Substitutions in a minibinder against a Mesorhizobium type III secretion protein

Target sequence: MIAQLRKLRQRREDHAREVVAAHQTKVGEARHNVEAASRMLAEHLRRAIDEQNAAVSGLTSRVVKATELHMAQSRYEASLTRAGQIQAQGEAAVLVQQQREVELAEAQHRHVQSRKALLKLETLAEQVEKRTAPRRAATAELLDDDEGRIPHAPHER

Starting binder sequence: SKESAEELAKALTGFMEATIEILKEMLKLADNGDFEEVSEAFEESMKEFPPKFKKLLKKYEEE

A model of the two together, with the target as the first chain:
């Protein structure tokens, strides 16, 4: 009875542990995606800074045509639009990461509960053993004294 | 006049230099992973710099 119940609770605890591991992987993937979005945004902004510095340098040394200023404005606006797109991607990635972390915490809680159920059963099994071990020892001593030498067991091959 | 056009070009260049400082602040926020704050800096920049820049550029074209 207790041994079969222990096997069932052990299988449940094993499953909960596997679910935690799966969610840990999902959290790691989500963290990686947030870091990738942050790196992508930073790289874009560094390029935009370099482009603006180049544009400013090209404007400060000469009389500049209106067409050149319109092009510089268009490039800056396009650069900000792209930054906004990457930023939105990063915000979405953060929301996914937050959701994955909630799911992991829930899986960890269920694993803790299944672990507690297994440990309660192991404690019960120890208490049952303490109540029955002296009786088994006393019975074994009686059987050993009575079992003596039964001469008839001739042939077990 | 040529002198007036050069003064407006200098003012437009000053606006362009200010965009560099805004981009640097956005970069600092992005390096910290503060995407919402990057969005706020972006929205504030769009309210202030593109309209003012367009007004100055329009004056430049009229000269």
């Amino acid at each position: 009875m207790i041994a079969q119940l222990r096997k069932l609770r052990q299988r449940r605890e094993d499953h909960a542990r596997e679910v935690v591991a799966a969610h840990q992987t999902k959290v790691g993937e989500a963290r990686h995606n947030v870091e990738a979005a942050s790196r992508m945004l930073a790289e874009h902004l560094r390029r935009a800074i370099d482009e603006q510095n180049a544009a400013v340098s090209g404007l400060t040394s000469r009389v500049v045509k209106a067409t050149e200023l319109h092009m510089a404005q268009s490039r800056y606006e396009a650069s900000l639009t792209r930054a906004g797109q990457i930023q939105a991607q990063g915000e979405a990635a953060v929301l996914v990461q937050q959701q994955r972390e909630v799911e992991l915490a829930e899986a960890q809680h269920r694993h803790v509960q299944s672990r507690k159920a297994l440990l309660k059963l192991e404690t019960l099994a120890e208490q049952v053993e303490k109540r029955t071990a002296p009786r088994r020892a006393a019975t074994a001593e009686l059987l050993d004294d009575d079992e003596g030498r039964i001469p008839h067991a001739p042939h077990e091959r | 006049s040529k002198e007036s056009a050069e003064e407006l070009a200098k003012a437009l260049t000053g606006f362009m230099e200010a965009t560099i400082e805004i981009l640097k602040e956005m970069l600092k926020l992005a390096d910290n992973g503060d995407f919402e704050e990057v969005s706020e800096a972006f929205e504030e920049s769009m309210k202030e710099f593109p309209p003012k820049f367009k007004k100055l550029l329009k004056k430049y074209e009229e000269e």

All structures here, and all gains, losses and neutral effects, are computed estimates rather than measurements.

1. Problem: With the starting binder as the baseline, is E6P+I20F predicted to weaken the interaction with the target?

Solution: Yes, severely, and the variant cannot be placed reliably on the target. Both substitutions lie in the binder's first helix. E6 has no stable contact, but proline lacks a backbone NH and can disrupt a helix. I20 rests against target Q52, N53 and V56, where a phenyl ring may be too bulky. Either substitution could be responsible.

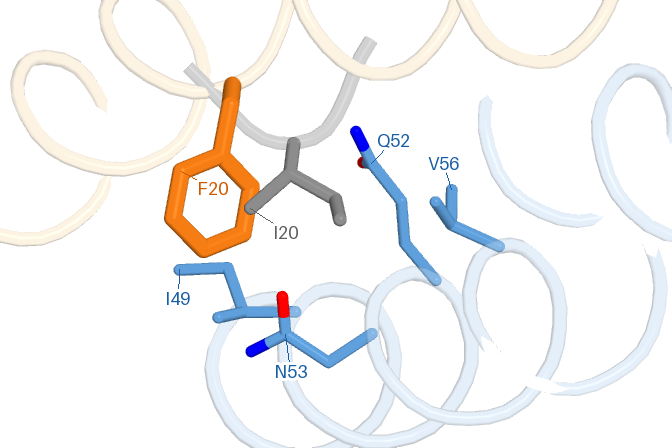
I20F beside target I49, Q52, N53 and V56, with the old side chain in gray, the new one in orange and target residues in blue. These views use one predicted model apiece and draw its polar contacts as dashes; a bond that most other predictions lack is treated as absent in the text.

2. Problem: In the computational model, does M16K+D31S+F35Y tighten or loosen the complex?

Solution: It loosens it greatly, leaving no trustworthy binding arrangement. In the baseline, binder M16 touches target L59, and binder D31 forms a salt bridge with target R46. F35, in the binder's second helix, lies against target A37, S38, L41, Q87, G90 and V94. The variant puts a charge beside a leucine, removes an ion pair and adds a hydroxyl to a closely surrounded ring. Their effects cannot be separated.

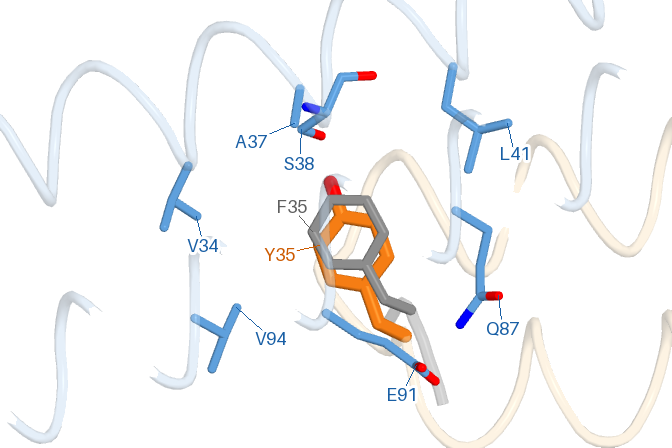
F35Y among target A37, S38, L41, Q87 and V94.

3. Problem: Determine whether T19Q+L27F+V38A retains, exceeds or falls short of the baseline's predicted binding.

Solution: It roughly retains it. In the binder's first helix, Q19 keeps threonine's hydrogen bond to target Q52 and contact with Y76, and its longer amide adds a hydrogen bond to target Q73. Binder F27 covers the same target residues as leucine: A42, L45, R46 and I49. In the second helix, A38 is too short to keep valine's hold on target L41 and Q87. Binder M16 gains target V56, while binder D31 loses its salt bridge. Gains and losses may cancel, and the baseline stays.

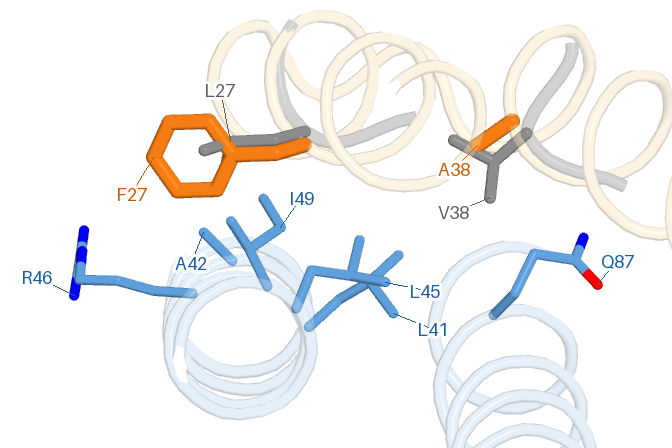
L27F and V38A with target L41, A42, L45, R46, I49 and Q87.

4. Problem: Give a verdict on I20Y+D31Y: tighter, looser or the same predicted binding?

Solution: Much looser, with no dependable model of the complex. Binder position 20 again presents a large ring to target Q52, N53 and V56, and Y31 cannot form aspartate's salt bridge with target R46. Since variant 3 loses that bridge with little net effect, crowding at position 20 is a reasonable suspicion, though neither substitution is tested alone.

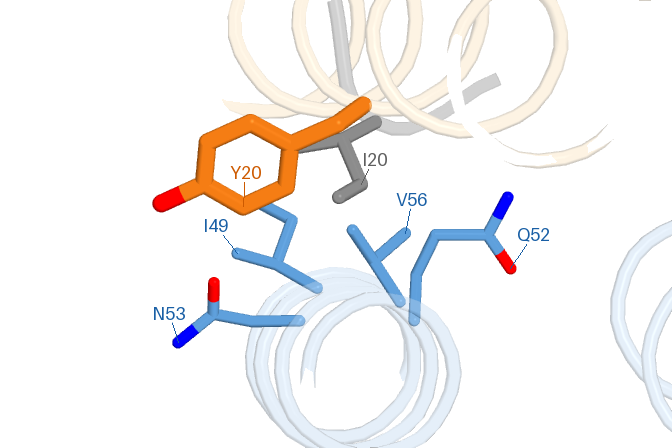
I20Y with target I49, Q52, N53 and V56.

5. Problem: A quick check on T19I+Y60L: is it a predicted gain, loss or wash?

Solution: A large loss. Binder I19 still touches target Q52 and Y76 but has no hydroxyl to hydrogen-bond with Q52. Near the end of the binder's second helix, Y60 hydrogen-bonds to the backbone of target loop residue V64 and leans on A66 and L69; leucine keeps only the L69 contact. Binder M16 picks up target V56, which evidently does not compensate. Losing these polar anchors plausibly explains the drop, although each one's share is unknown.

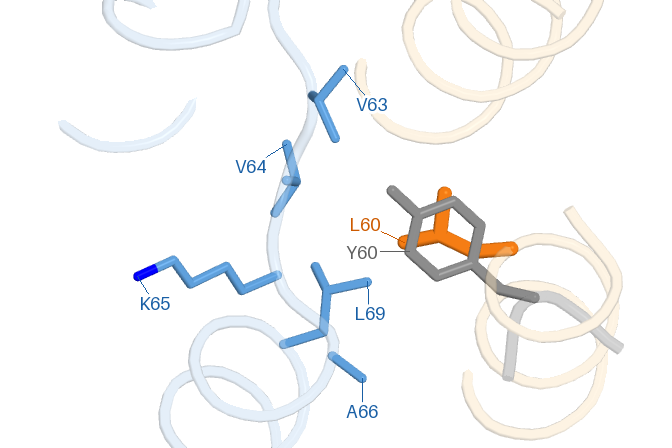
Y60L near target V64, K65, A66 and L69.

6. Problem: If L23A is introduced, does predicted binding go down?

Solution: Yes, sharply. L23, in the binder's first helix, reaches target A48, I49 and Y76, whereas alanine reaches only I49. The effects spread: binder T19 and Y60 lose their hydrogen bonds, and binder L57 leaves target L69. Binder T13 newly meets target V56 and L59, and binder M16 meets target Q52, suggesting that the binder shifts. With just one substitution, the loss traces to L23, whose nonpolar bulk probably seats the binder between the target's helices.

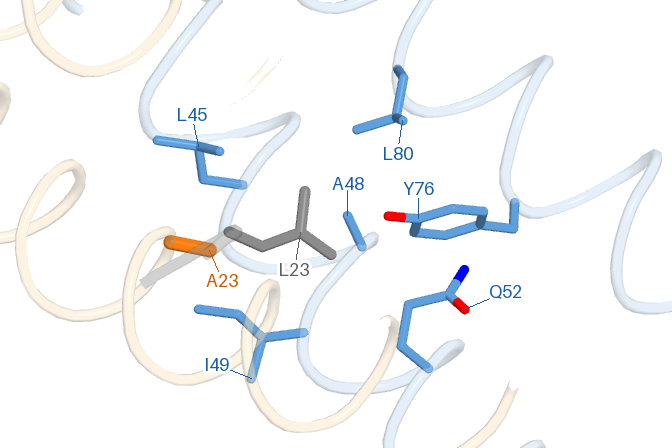
L23A with target L45, A48, I49, Q52, Y76 and L80.

7. Problem: Is E17K+E61Q expected to weaken the interaction?

Solution: No, it is essentially unaffected, so the baseline stays. Binder position 17 touches target V56 with either charge, probably through the aliphatic stretch that glutamate and lysine share. At the end of the binder's second helix, Q61 keeps glutamate's hydrogen bond to target H70 but gives up the contact with A66. Neither acidic charge appears essential.

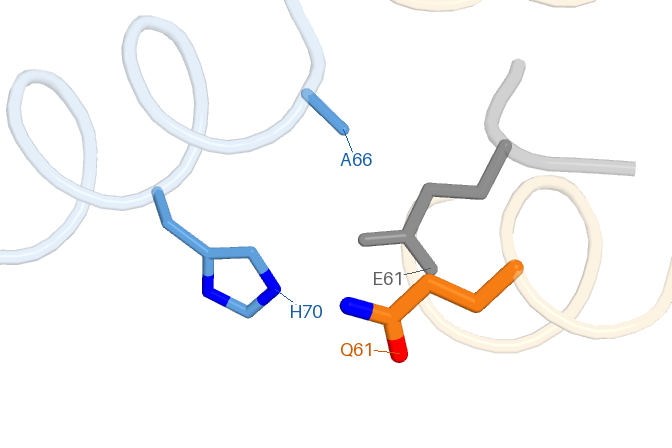
E61Q beside target A66 and H70.

8. Problem: In the model, does L12I tighten or loosen the complex?

Solution: Neither; it is about the same. L12, in the binder's first helix, only grazes target L69, and isoleucine makes a steadier contact there. The two side chains match in size and nonpolar character, which may be why the extra contact brings no clear benefit. L12 is kept.

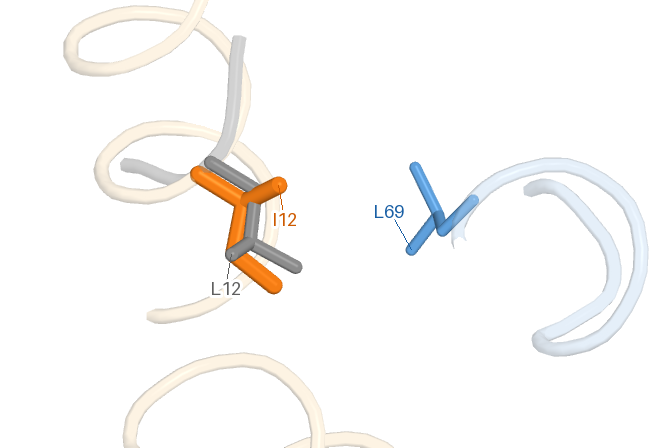
L12I next to target L69.

9. Problem: Determine whether F35Y+F53R is predicted to match, exceed or fall short of the baseline.

Solution: It falls far short, and its position on the target becomes uncertain. Both substitutions are in the binder's second helix. F53 rests on target Q73, and arginine swaps that nonpolar ring for a flexible, charged chain. F35Y appears in a second collapse, consistent with little room for a hydroxyl near target A37, G90 and V94. However, its partners in both variants replace a hydrophobic residue with a charged one, which could be damaging enough.

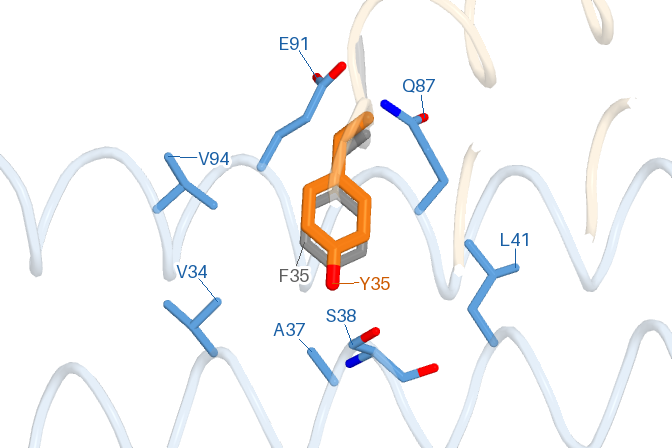
F35Y with target V34, A37, S38, L41, Q87, E91 and V94.

10. Problem: Give a verdict on K24Q: is the modelled binding tighter, looser or the same?

Solution: About the same. Position 24, in the binder's first helix, touches target I49 as either lysine or glutamine. The contact probably relies on the methylene groups, leaving the charge with little role. The baseline keeps K24.

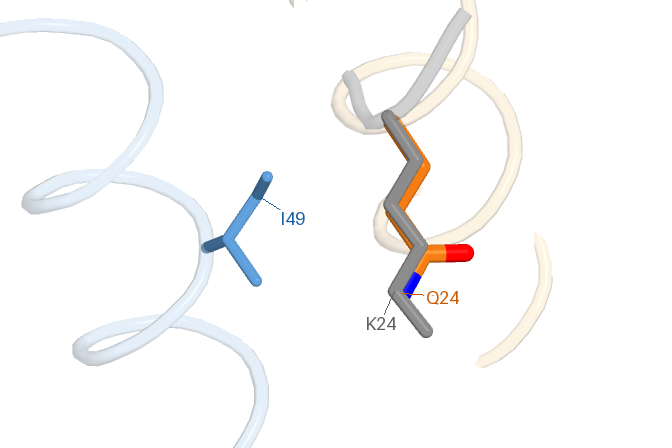
K24Q against target I49.

11. Problem: Check M26Y+E36K: a computed gain, loss or wash?

Solution: A large loss. M26, in the binder's first helix, spans target L45 and L80, but tyrosine keeps only L45. In the second helix, E36 merely brushes target E91, and K36 makes no lasting contact despite its complementary charge. Elsewhere, binder T19 loses its hydrogen bond to target Q52, binder L23 leaves target Y76, and binder V38 leaves target L41. New contacts, from binder T13 and M16 to target V56 and from binder F42 to target A83, do not make up for this. A rigid ring replacing flexible methionine is the likelier cause, though it is not isolated.

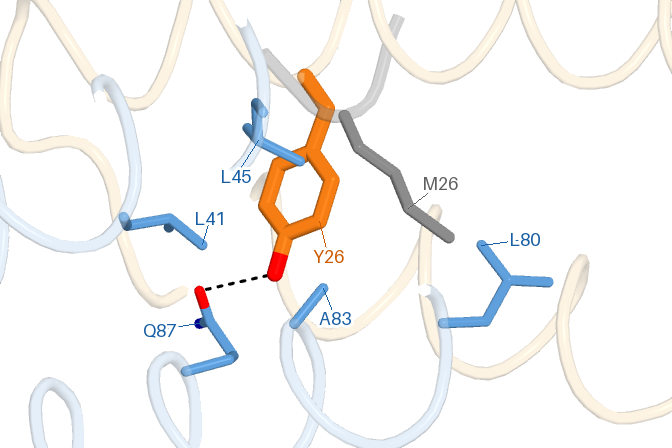
M26Y among target L41, L45, L80, A83 and Q87.

12. Problem: If E61Q is introduced alone, does computed binding go down?

Solution: No, it holds about steady. This time binder Q61 keeps the contact with target A66 and loses the hydrogen bond to H70, the reverse of variant 7. Neither interaction seems decisive, and E61 stays.

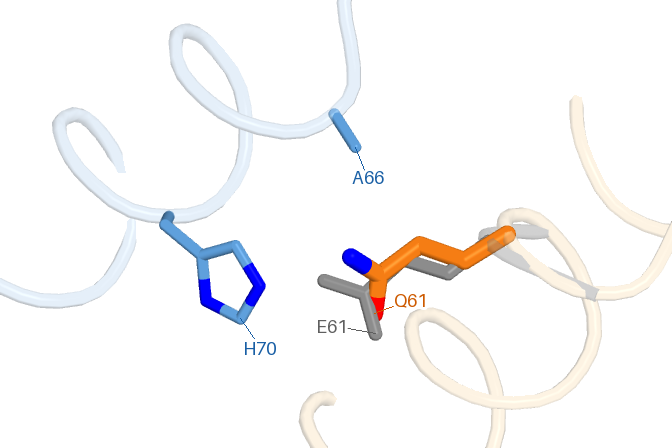
E61Q with target A66 and H70.

13. Problem: Is L27H+P50K predicted to weaken the interaction?

Solution: No, the interaction tightens, and this variant becomes the baseline. Binder H27 covers target A42, L45, R46 and I49, as leucine and phenylalanine do, so the site seems to accept varied bulky side chains. Binder P50 hardly reaches target Q73 and E77, whereas K50 lies against E77. Removing proline may also steady the second helix. Binder A30 gains target A42, while the salt bridges from binder D31 to target R46 and from binder K54 to target E77 disappear. The credit belongs to the pair.

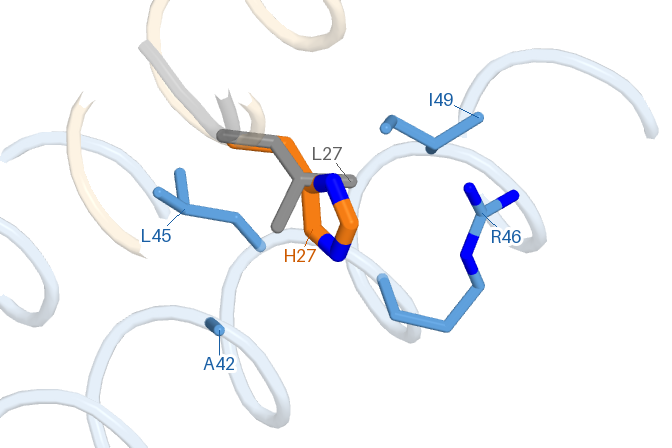
L27H with target A42, L45, R46 and I49.

14. Problem: In the model, does I20E+F42Y tighten or loosen the complex?

Solution: It loosens it greatly, and no convincing arrangement emerges. Binder E20 brings a charge to the spot where isoleucine meets target Q52, N53 and V56, and shielding that charge from water could be costly. Y42 adds a hydroxyl to a second-helix ring that rests on target L80. Without a reliable structure, the cause remains open.

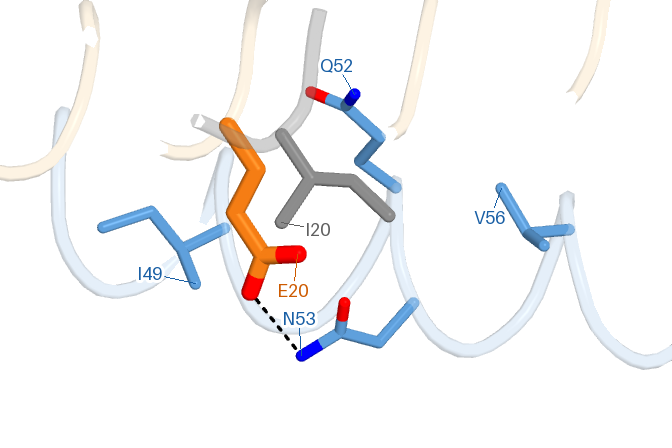
I20E near target I49, Q52, N53 and V56.

15. Problem: Determine whether T13I retains, exceeds or falls short of the baseline's predicted binding.

Solution: It exceeds it and is carried forward. In the current baseline, T13 of the binder's first helix only skims target V56 and T60. Isoleucine keeps the branched shape, drops the hydroxyl and settles against target L59. This lone substitution earns the gain, probably by burying more nonpolar surface.

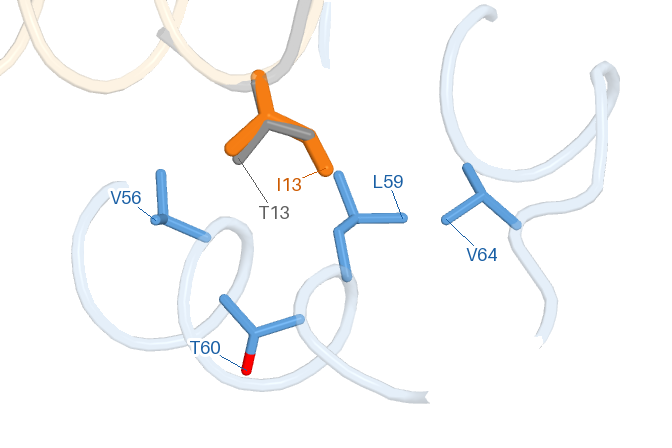
T13I with target V56, L59, T60 and V64.

16. Problem: Give a verdict on I20T+D31K+F42R: tighter, looser or the same predicted binding?

Solution: Tighter, and all three substitutions are kept. Binder T20 touches only target Q52, giving up N53 and V56. Compact, uncharged and branched like isoleucine, it may fit where phenylalanine, tyrosine and glutamate do not. Binder K31, like the aspartate before it, scarcely meets target S38 and A42. Binder R42 keeps the contact with target L80, probably through its aliphatic stem, and adds G84. Binder F35 loses its backbone hydrogen bond to target Q87. These contacts do not clearly explain the gain, and no single substitution can claim it.

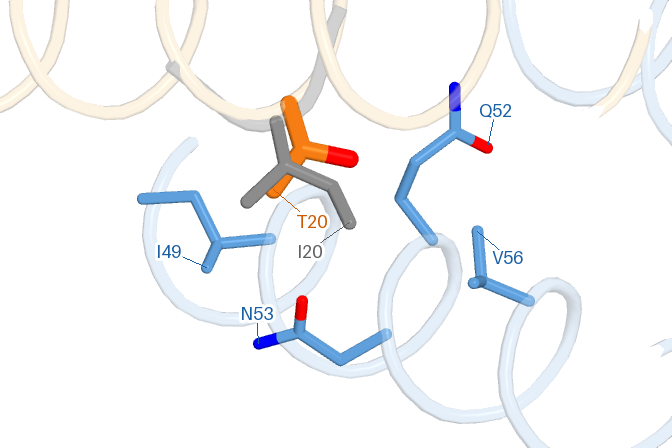
I20T beside target I49, Q52, N53 and V56.

The best design overall carries T13I+I20T+L27H+D31K+F42R+P50K. It is predicted to bind far better than the starting binder, and its modelled interface is confident.

Final binder sequence: SKESAEELAKALIGFMEATTEILKEMHKLAKNGDFEEVSEAREESMKEFKPKFKKLLKKYEEE

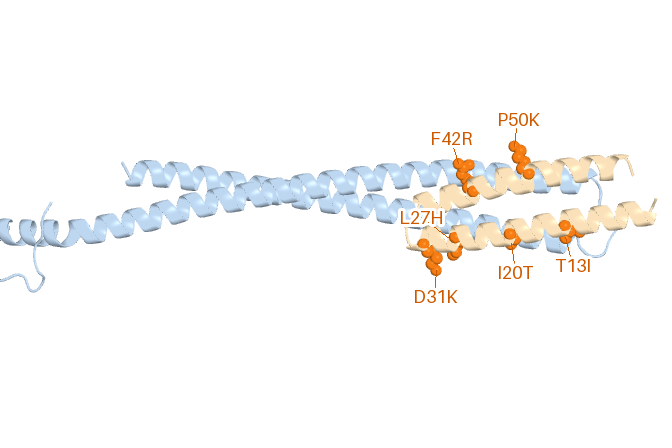
The final complex, with the target in pale blue, the binder in pale orange and side chains that differ from the start as orange spheres.

For this target, the predictions favor a largely nonpolar contact surface along both binder helices. The clearest evidence is for leucine at binder position 23, against target A48, I49 and Y76, and isoleucine at 13, against target L59. Evidence from combined substitutions also supports keeping binder M16 near target L59, M26 across target L45 and L80, F35 in the patch around target L41 and V94, and F53 on target Q73.

The favored polar anchors are a hydrogen-bonding side chain at binder position 19, for target Q52, and tyrosine at 60, for the backbone of target V64. Binder position 20 does best with a compact, uncharged residue, while 27 accepts leucine, phenylalanine or histidine. The best model also places binder R42 along target L80 and G84, and binder K50 against target E77. Charge seems to matter little at binder positions 17, 24 and 61, and the starting salt bridges appear dispensable.

The predictions argue most directly against shrinking binder L23 to alanine. More tentatively, they disfavor proline within the helices, aromatic or acidic residues at binder position 20, tyrosine at 26, 35 or 42, positive charges at 16 or 53, and removing both polar anchors together.